Student: A lone glutamate stands among the mostly nonpolar side chains that this nanobody faces on its target, a DUF5615 domain-containing protein from Sulfolobaceae.

The target sequence is MIPIIFDLSLKGFYKWCKKRLEYLGFEPMVTPYRYDYQIMIYAELINGIVVTTDKDFLKFKRAVVLKNDKYEKMYVRMLKEIHRILEA

The starting nanobody is QVQLQESGGGLVQAGGSLRLSCAASGRTDSLSVMGWFRKAPGKEREFVAAIVLSSGNTYYADSVKGRFAFSRDNAKNTVYLQMNSLKPEDTAVYYCVAAEKDNYYPLRAEHVDYWGQGTQVTVSS

Structure prediction before any mutation:
């Protein structure tokens, strides 16, 4: 299962989509770290995908960078980006 | 089971450069990450740079980004930190660090598996 690592600012969105992601076979989690380098290294080590609103992650290959929006819109965009990362 | 030995520290004027080396020995195939921390007087230990050994991807603290470059030898047992455009605030003891493959606390100082003895870098104004 592929870990989906949500940054701390997205705990609400994480809770909203947790069961949905689990049904699709993903392993959603909230990061235990606050520093960008820790999150990126952790994601590399576990082959996870980071979900965040922080634009500093745009340069990280396994990151989905979202804009705040309605959760349904954020979810659709997140899945599209996850699919793109996994196809690459 | 892994020993880390730093070298290359010293005294340098502001604007100058130094290259630190860290030789790893022992069961080095168990490592997932190597990196550098530094400790300046009156400050807590600070992350400087890291490399994920499986990918070769490098990560830097914001305070050194663009000035420091992490690399490793083709033999994979030695890593380097090229430090350019040095400033007095870079003065510290620099420690080579490493983490085992099963360590899920990526470079949290209290969970680092191996620490070198440290090498002093002093940047004069």
């Amino acid at each position: 299962m592929i870990p989906i690592i949500f940054d701390l600012s997205l705990k609400g969105f994480y809770k909203w989509c947790k069961k949905r992601l689990e049904y699709l076979g993903f392993e959603p989690m909230v990061t235990p770290y606050r520093y960008d380098y820790q999150i990126m290294i952790y994601a590399e080590l576990i082959n996870g995908i980071v979900v965040t609103t922080d634009k500093d992650f745009l340069k990280f290959k396994r990151a989905v960078v979202l804009k705040n929006d309605k959760y349904e819109k954020m979810y659709v965009r997140m899945l599209k980006e996850i699919h793109r990362i996994l196809e690459a | 089971q892994v020993q880390l030995q730093e070298s290359g520290g010293g005294l340098v004027q502001a604007g100058g450069s130094l290259r630190l080396s860290c030789a790893a020995s022992g069961r080095t195939d168990s490592l997932s990450v190597m990196g550098w921390f530094r400790k300046a007087p009156g400050k807590e230990r600070e992350f400087v740079a890291a490399i994920v050994l499986s990918s070769g991807n490098t990560y830097y603290a914001d305070s050194v980004k663009g000035r420091f470059a992490f690399s490793r030898d083709n033999a994979k047992n030695t890593v380097y930190l090229q430090m350019n455009s040095l400033k007095p605030e870079d003065t510290a003891v620099y420690y080579c660090v490493a983490a085992e493959k099963d360590n899920y606390y990526p470079l949290r100082a209290e969970h680092v598996d191996y620490w070198g003895q440290g090498t002093q870098v002093t940047v004069s104004s």

How do they meet?

Tutor: Every structure and binding effect here is a computational prediction, not a measurement. With each chain numbered sequentially, that glutamate is the target's E44, on a helix. In the binder's CDR2, S55, N57 and Y59 hydrogen bond to it, while V52 and Y59 pack against the target's I41. Framework F47 meets the target's Y37, and CDR3 residues 104 to 106 and 108 gather around the target's loop residue Y33.

Student: How does predicted affinity change with the binder replacement Y59K?

Tutor: It falls sharply, so the starting design remains the running best. The tyrosine lies against the target's M40, I41 and E44 and hydrogen bonds to E44. With lysine, no reliable binding pose emerges. A positive charge might seem suited to glutamate, but a flexible chain probably cannot replace the ring's broad surface.

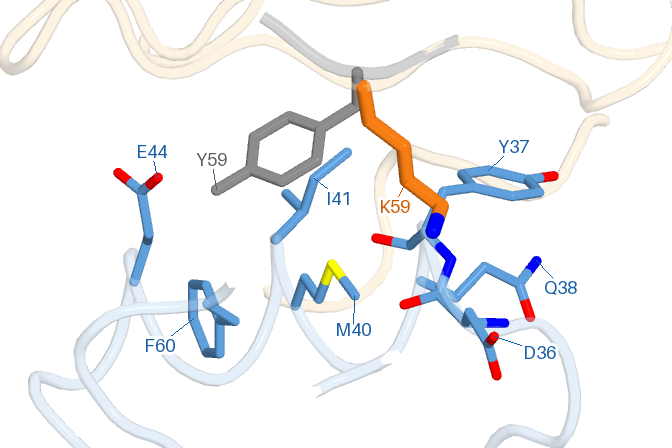
Y59K is laid onto the earlier pose near target M40, I41 and E44, with the old side chain gray, the new one orange and target residues blue. Only one of the repeated predictions is pictured each time, with dashes for its possible hydrogen bonds; some don't hold up in repeat predictions, and the text doesn't count them.

Student: Does E100P improve affinity?

Tutor: Yes, predicted affinity improves, and this becomes the running best. Neither residue at this CDR3 position touches the target steadily. Some contacts even disappear, including binder V33 against target L45 and Y105's backbone hydrogen bond to target Y33. Contacts do not explain the gain, though proline may usefully restrain the loop.

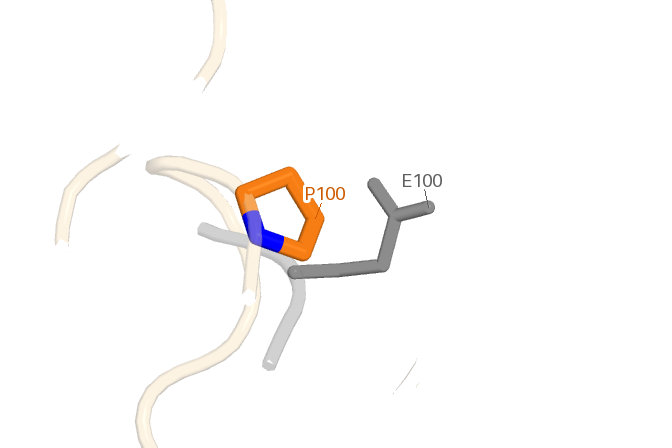
E100P is shown with no target residue close enough to draw.

Student: How does the variant with S55Y, Y59N and Y104W compare with the running best?

Tutor: It is predicted to fall far short, with no dependable pose. It alters two hydrogen-bonding partners of the target's E44, along with the CDR3 tyrosine that now rests on target L45 and I46. The blame cannot be divided among the three.

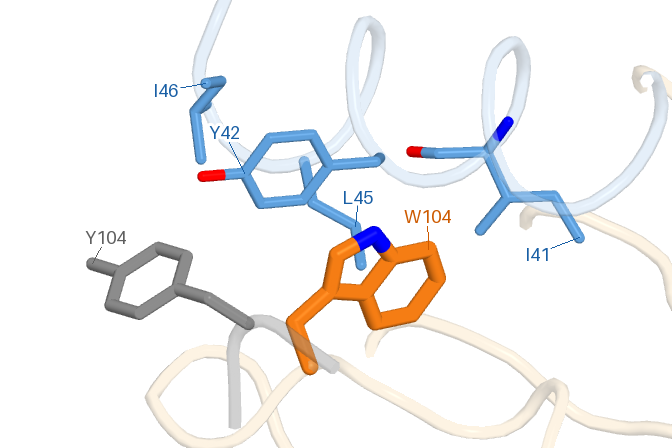
Y104W is laid onto the earlier pose beside target I41, Y42, L45 and I46.

Student: How does P106L look for binding?

Tutor: Poor; predicted binding deteriorates, and proline stays. It nestles among the target's Y33, Q38, I41 and Y42. Leucine keeps three of these and makes a backbone hydrogen bond to Q38, but binder R108 loses Y33. Proline's compact ring may position the neighboring loop better.

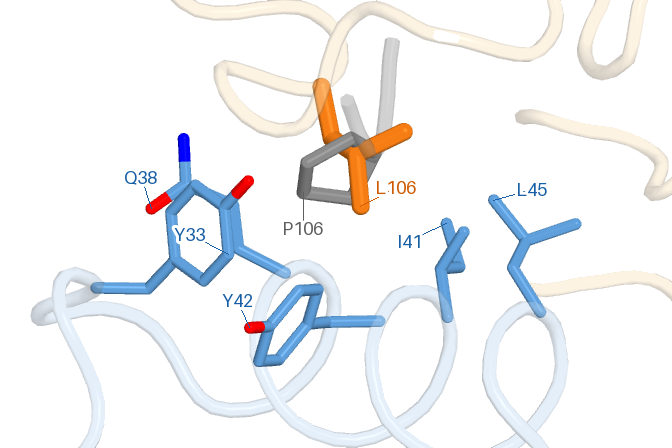
P106L is shown among target Y33, Q38, I41, Y42 and L45.

Student: Does R108I favor binding or disfavor it?

Tutor: The prediction favors it, and it joins E100P in the running best. Arginine packs against the target's Y33 alone, whereas isoleucine meets both Y33 and Q38. A compact nonpolar side chain plausibly suits this spot beside an aromatic ring better than a long charged one.

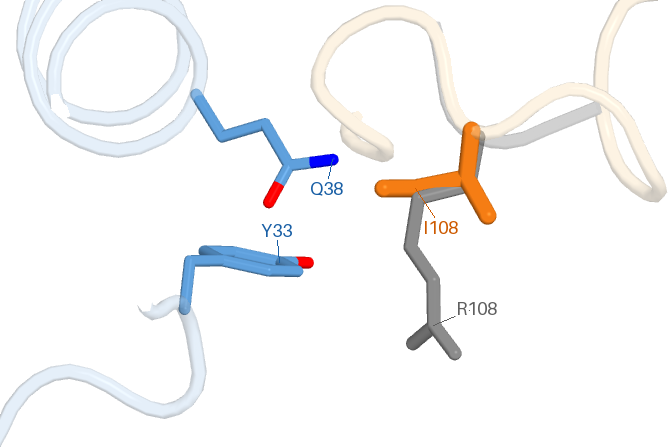
R108I is shown beside target Y33 and Q38.

Student: Do Y59F, Y104R and Y105R together give the target a stronger partner?

Tutor: No, a much weaker one is predicted. Phenylalanine keeps the target's M40 and I41 and adds Y37, but lacks the hydroxyl that bonds to E44. Arginine at 104 keeps target I46 and loses L45, while position 105 only grazes the target either way. Binder P106 also loses I41, and I108 loses Q38. The missing hydroxyl and the added charges could each contribute.

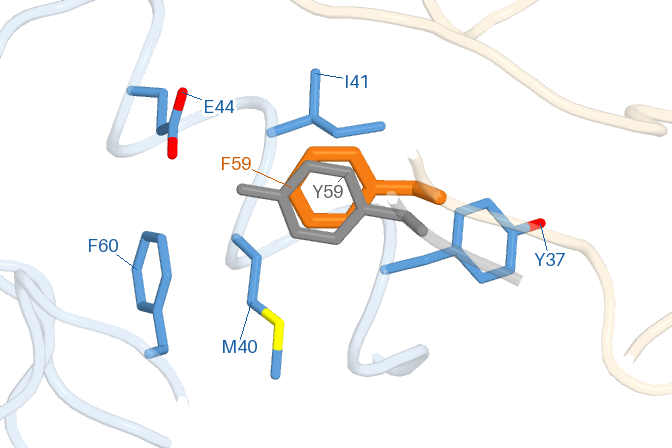
Y59F is shown near target Y37, M40, I41, E44 and F60.

Student: What happens to predicted affinity with I108N?

Tutor: It falls steeply. Isoleucine's packing on the target's Y33 and Q38 dwindles to a faint touch on Q38. Elsewhere, binder Y104 leaves target L45 and I46, and binder D62 comes near the like-charged target D56. A small polar amide seems unable to keep the loop seated as isoleucine does.

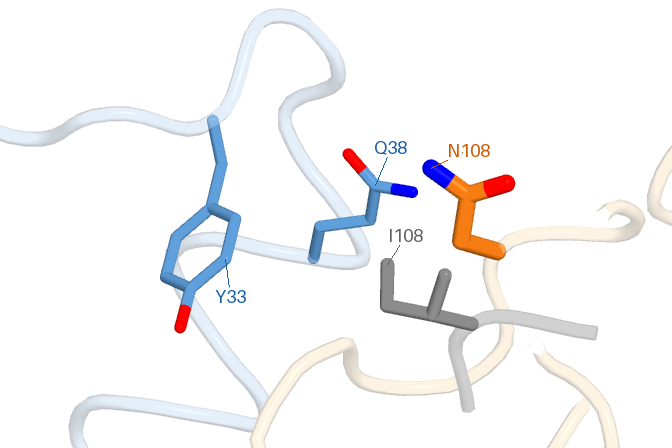
I108N is shown beside target Y33 and Q38.

Student: Does A109P improve affinity?

Tutor: No, predicted affinity is about steady, so alanine stays. Neither residue at this CDR3 position makes a lasting target contact. Binder Y59 loses its packing on target E44, at no evident cost.

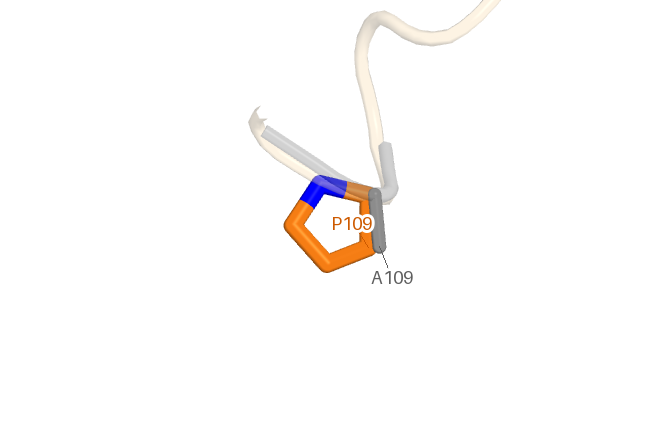
A109P is shown with no target residue near enough to draw.

Student: How does the variant with S55I, N57R and Y59A compare with the running best?

Tutor: It falls far behind in the prediction and has no trustworthy pose. All three hydrogen-bonding partners of the target's E44 change at once, and alanine also gives up the ring that covers M40 and I41. Arginine could pair with glutamate in principle, but does not rescue this combination.

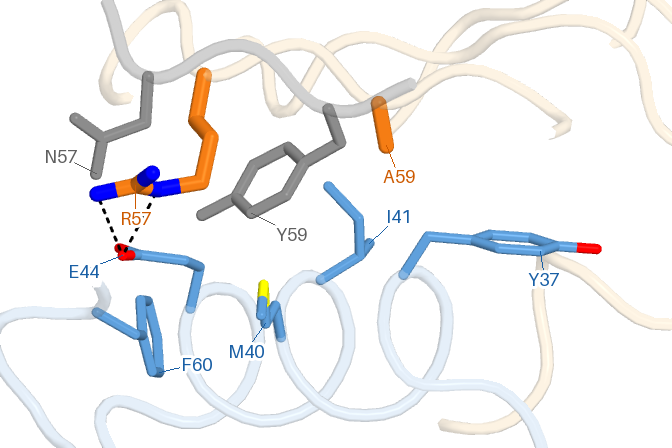
Y59A and N57R are shown near target Y37, M40, I41, E44 and F60.

Student: How does Y105W look for binding?

Tutor: Very poor; predicted binding deteriorates greatly. The tyrosine only brushes the target's Y33 and L45, and tryptophan brushes just Y33. Binder V33 and Y104 actually gain contacts, so the contacts offer no clear explanation. The larger ring may disturb the shape of CDR3.

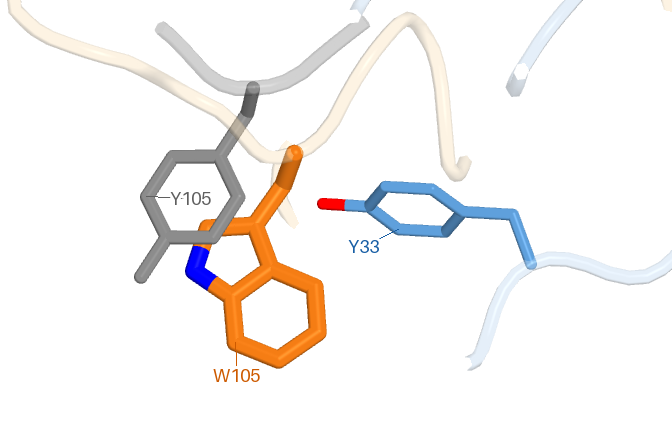
Y105W is shown beside target Y33.

Student: Do S54R, A99Q and Y104L together favor binding or disfavor it?

Tutor: They are predicted to favor it, and all three enter the running best. Positions 54 in CDR2 and 99 in CDR3 have no steady target contact before or after. Leucine at 104 keeps the target's L45 but gives up I46. The contacts do not account for the gain, and this variant alone cannot say which replacement supplies it.

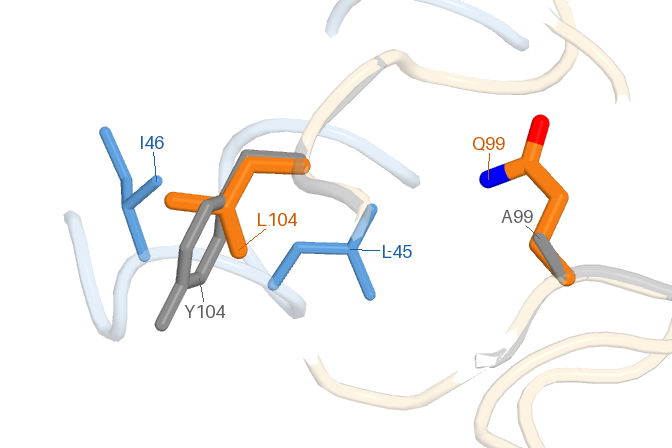
Y104L and A99Q are shown with target L45 and I46.

Student: Does I108L give the target a stronger partner?

Tutor: No, a roughly equivalent one in the prediction, so isoleucine stays. Leucine keeps the target's Y33 and lets go of Q38. That suggests nonpolar character matters more here than the Q38 contact.

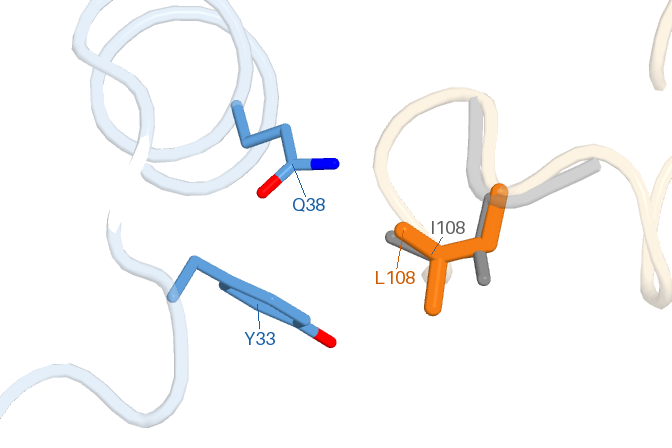
I108L is shown next to target Y33 and Q38.

Student: How does predicted affinity respond to L104Y?

Tutor: It holds about steady, and leucine is kept. Restoring tyrosine adds the target's I46 to the L45 contact, and binder V33 regains L45, without clear benefit. Since either residue serves, the earlier gain probably owes more to S54R, A99Q or both.

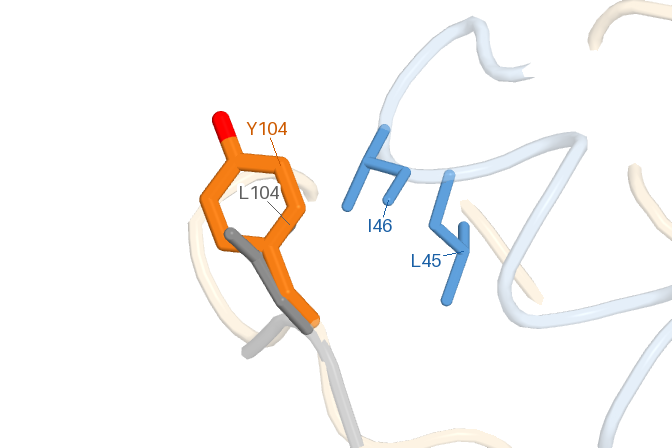
L104Y is shown beside target L45 and I46.

Student: Does I108V improve affinity?

Tutor: No, predicted affinity is little changed, and isoleucine remains. The shorter valine only skims the target's Y33 and Q38, and binder Y59 loses its packing on E44. Valine is tolerated where asparagine is not, which again points to nonpolar character over close packing.

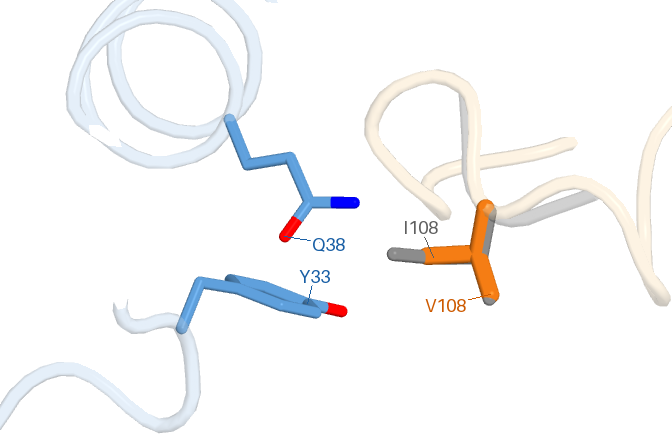
I108V is shown near target Y33 and Q38.

Student: How does the Y59D variant compare with the running best?

Tutor: It is predicted to fall far short. Aspartate packs on the target's Y37, hydrogen bonds to its backbone and forms a salt bridge with the target's K59. However, tyrosine's contacts with M40, I41 and E44 are all gone, and binder N57 stops packing on E44. The new polar links apparently cannot repay that loss, and a negative charge is a poor neighbor for glutamate.

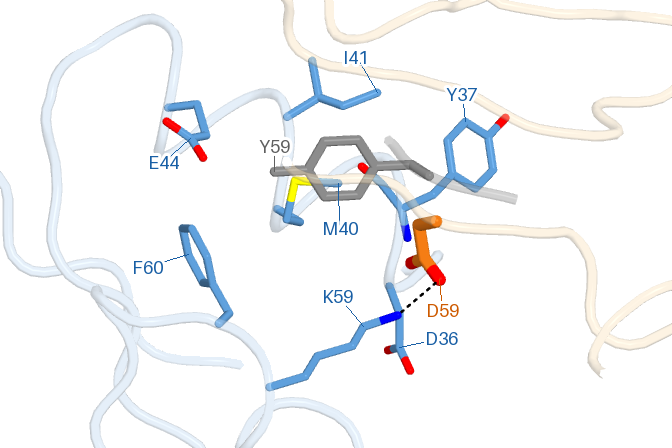
Y59D is shown with target Y37, M40, I41, E44 and K59.

Student: How do A50H, V52R and I108M together look for binding?

Tutor: Very poor; predicted binding collapses, with no convincing pose. In CDR2, A50 just reaches the target's I41, and V52 sits against I41 and E44. Larger polar residues there may crowd the helix, though their effect cannot be separated from that of methionine at 108.

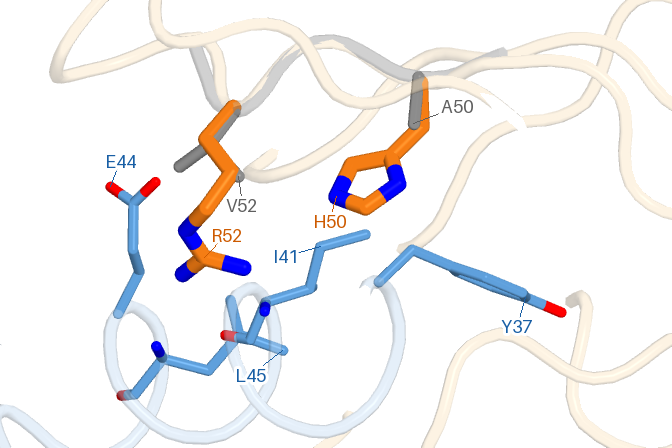
V52R and A50H are laid onto the earlier pose near target Y37, I41, E44 and L45.

Student: On the present running best, does P106L favor binding or disfavor it?

Tutor: The prediction strongly disfavors it. Leucine again trades packing on the target's Q38 for a backbone hydrogen bond, and now also reaches L45. Meanwhile binder L104 loses L45, and I108 loses both Y33 and Q38. In both backgrounds, leucine seems to make its contacts at its neighbors' expense.

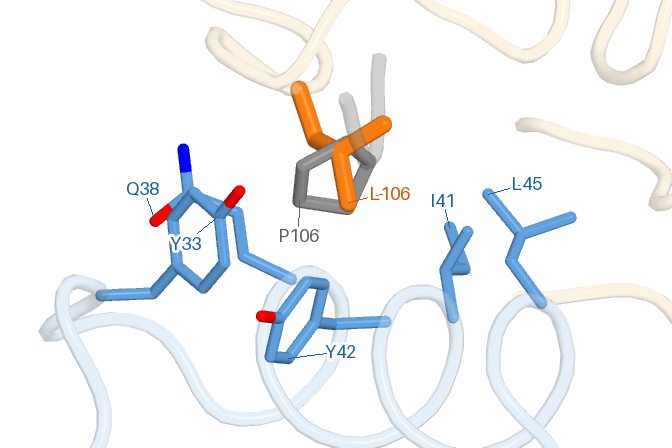
P106L is shown amid target Y33, Q38, I41, Y42 and L45.

Student: Do Y59R, N103W and P106I together give the target a stronger partner?

Tutor: No, a far weaker one is predicted, with no reliable pose. CDR3's N103 only grazes the target's L45, but Y59 and P106 are both central to the interface. Losing them is a likely cause, although no replacement is isolated here.

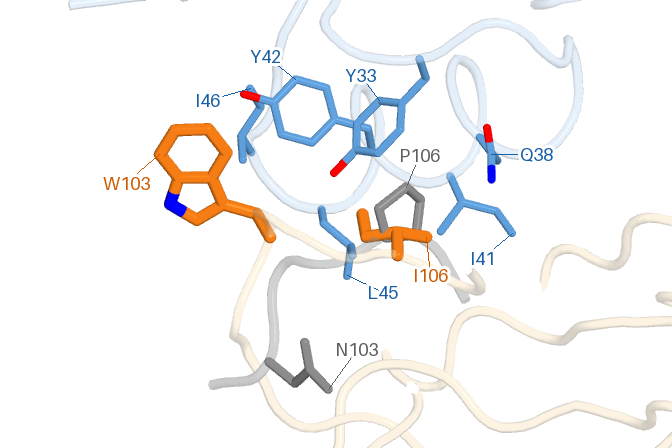
P106I and N103W are shown near target Y33, Q38, I41, Y42, L45 and I46.

Student: Which design is best overall?

Tutor: The one carrying S54R, A99Q, E100P, Y104L and R108I. It is predicted to bind far better than the start, with a confidently modelled interface.

Its sequence is QVQLQESGGGLVQAGGSLRLSCAASGRTDSLSVMGWFRKAPGKEREFVAAIVLRSGNTYYADSVKGRFAFSRDNAKNTVYLQMNSLKPEDTAVYYCVAQPKDNLYPLIAEHVDYWGQGTQVTVSS

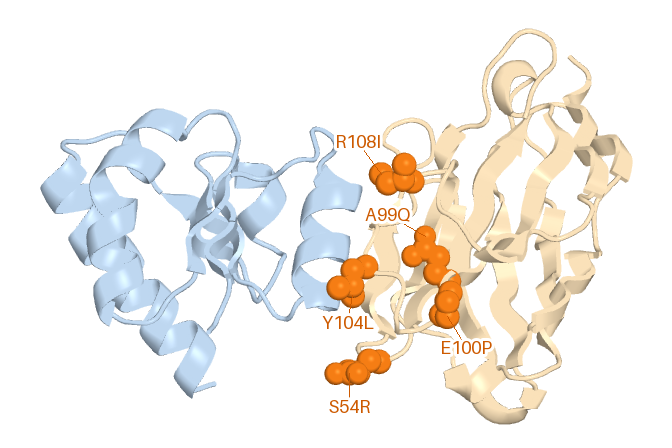
The final complex shows the target in pale blue and the binder in pale orange, with side chains that differ from the start as orange spheres.

Student: What does this target want from a binder?

Tutor: The predictions favor tyrosine at binder position 59, its ring covering the target's M40 and I41 and its hydroxyl bonding to E44. The best design also keeps S55 and N57 as partners for E44, V52 against I41 and F47 against Y37, though none of these is varied alone.

In CDR3, they favor proline at 106 among the target's Y33, Q38, I41 and Y42, isoleucine, leucine or valine at 108 beside Y33, and leucine or tyrosine at 104 against L45. Away from direct contact, they favor proline at 100 and probably at least one of R54 and Q99.

They disfavor lysine or aspartate at 59, tryptophan at 105, leucine at 106, and asparagine or arginine at 108. Crowding CDR2 with bulky residues also looks risky, though that evidence comes only from combined replacements.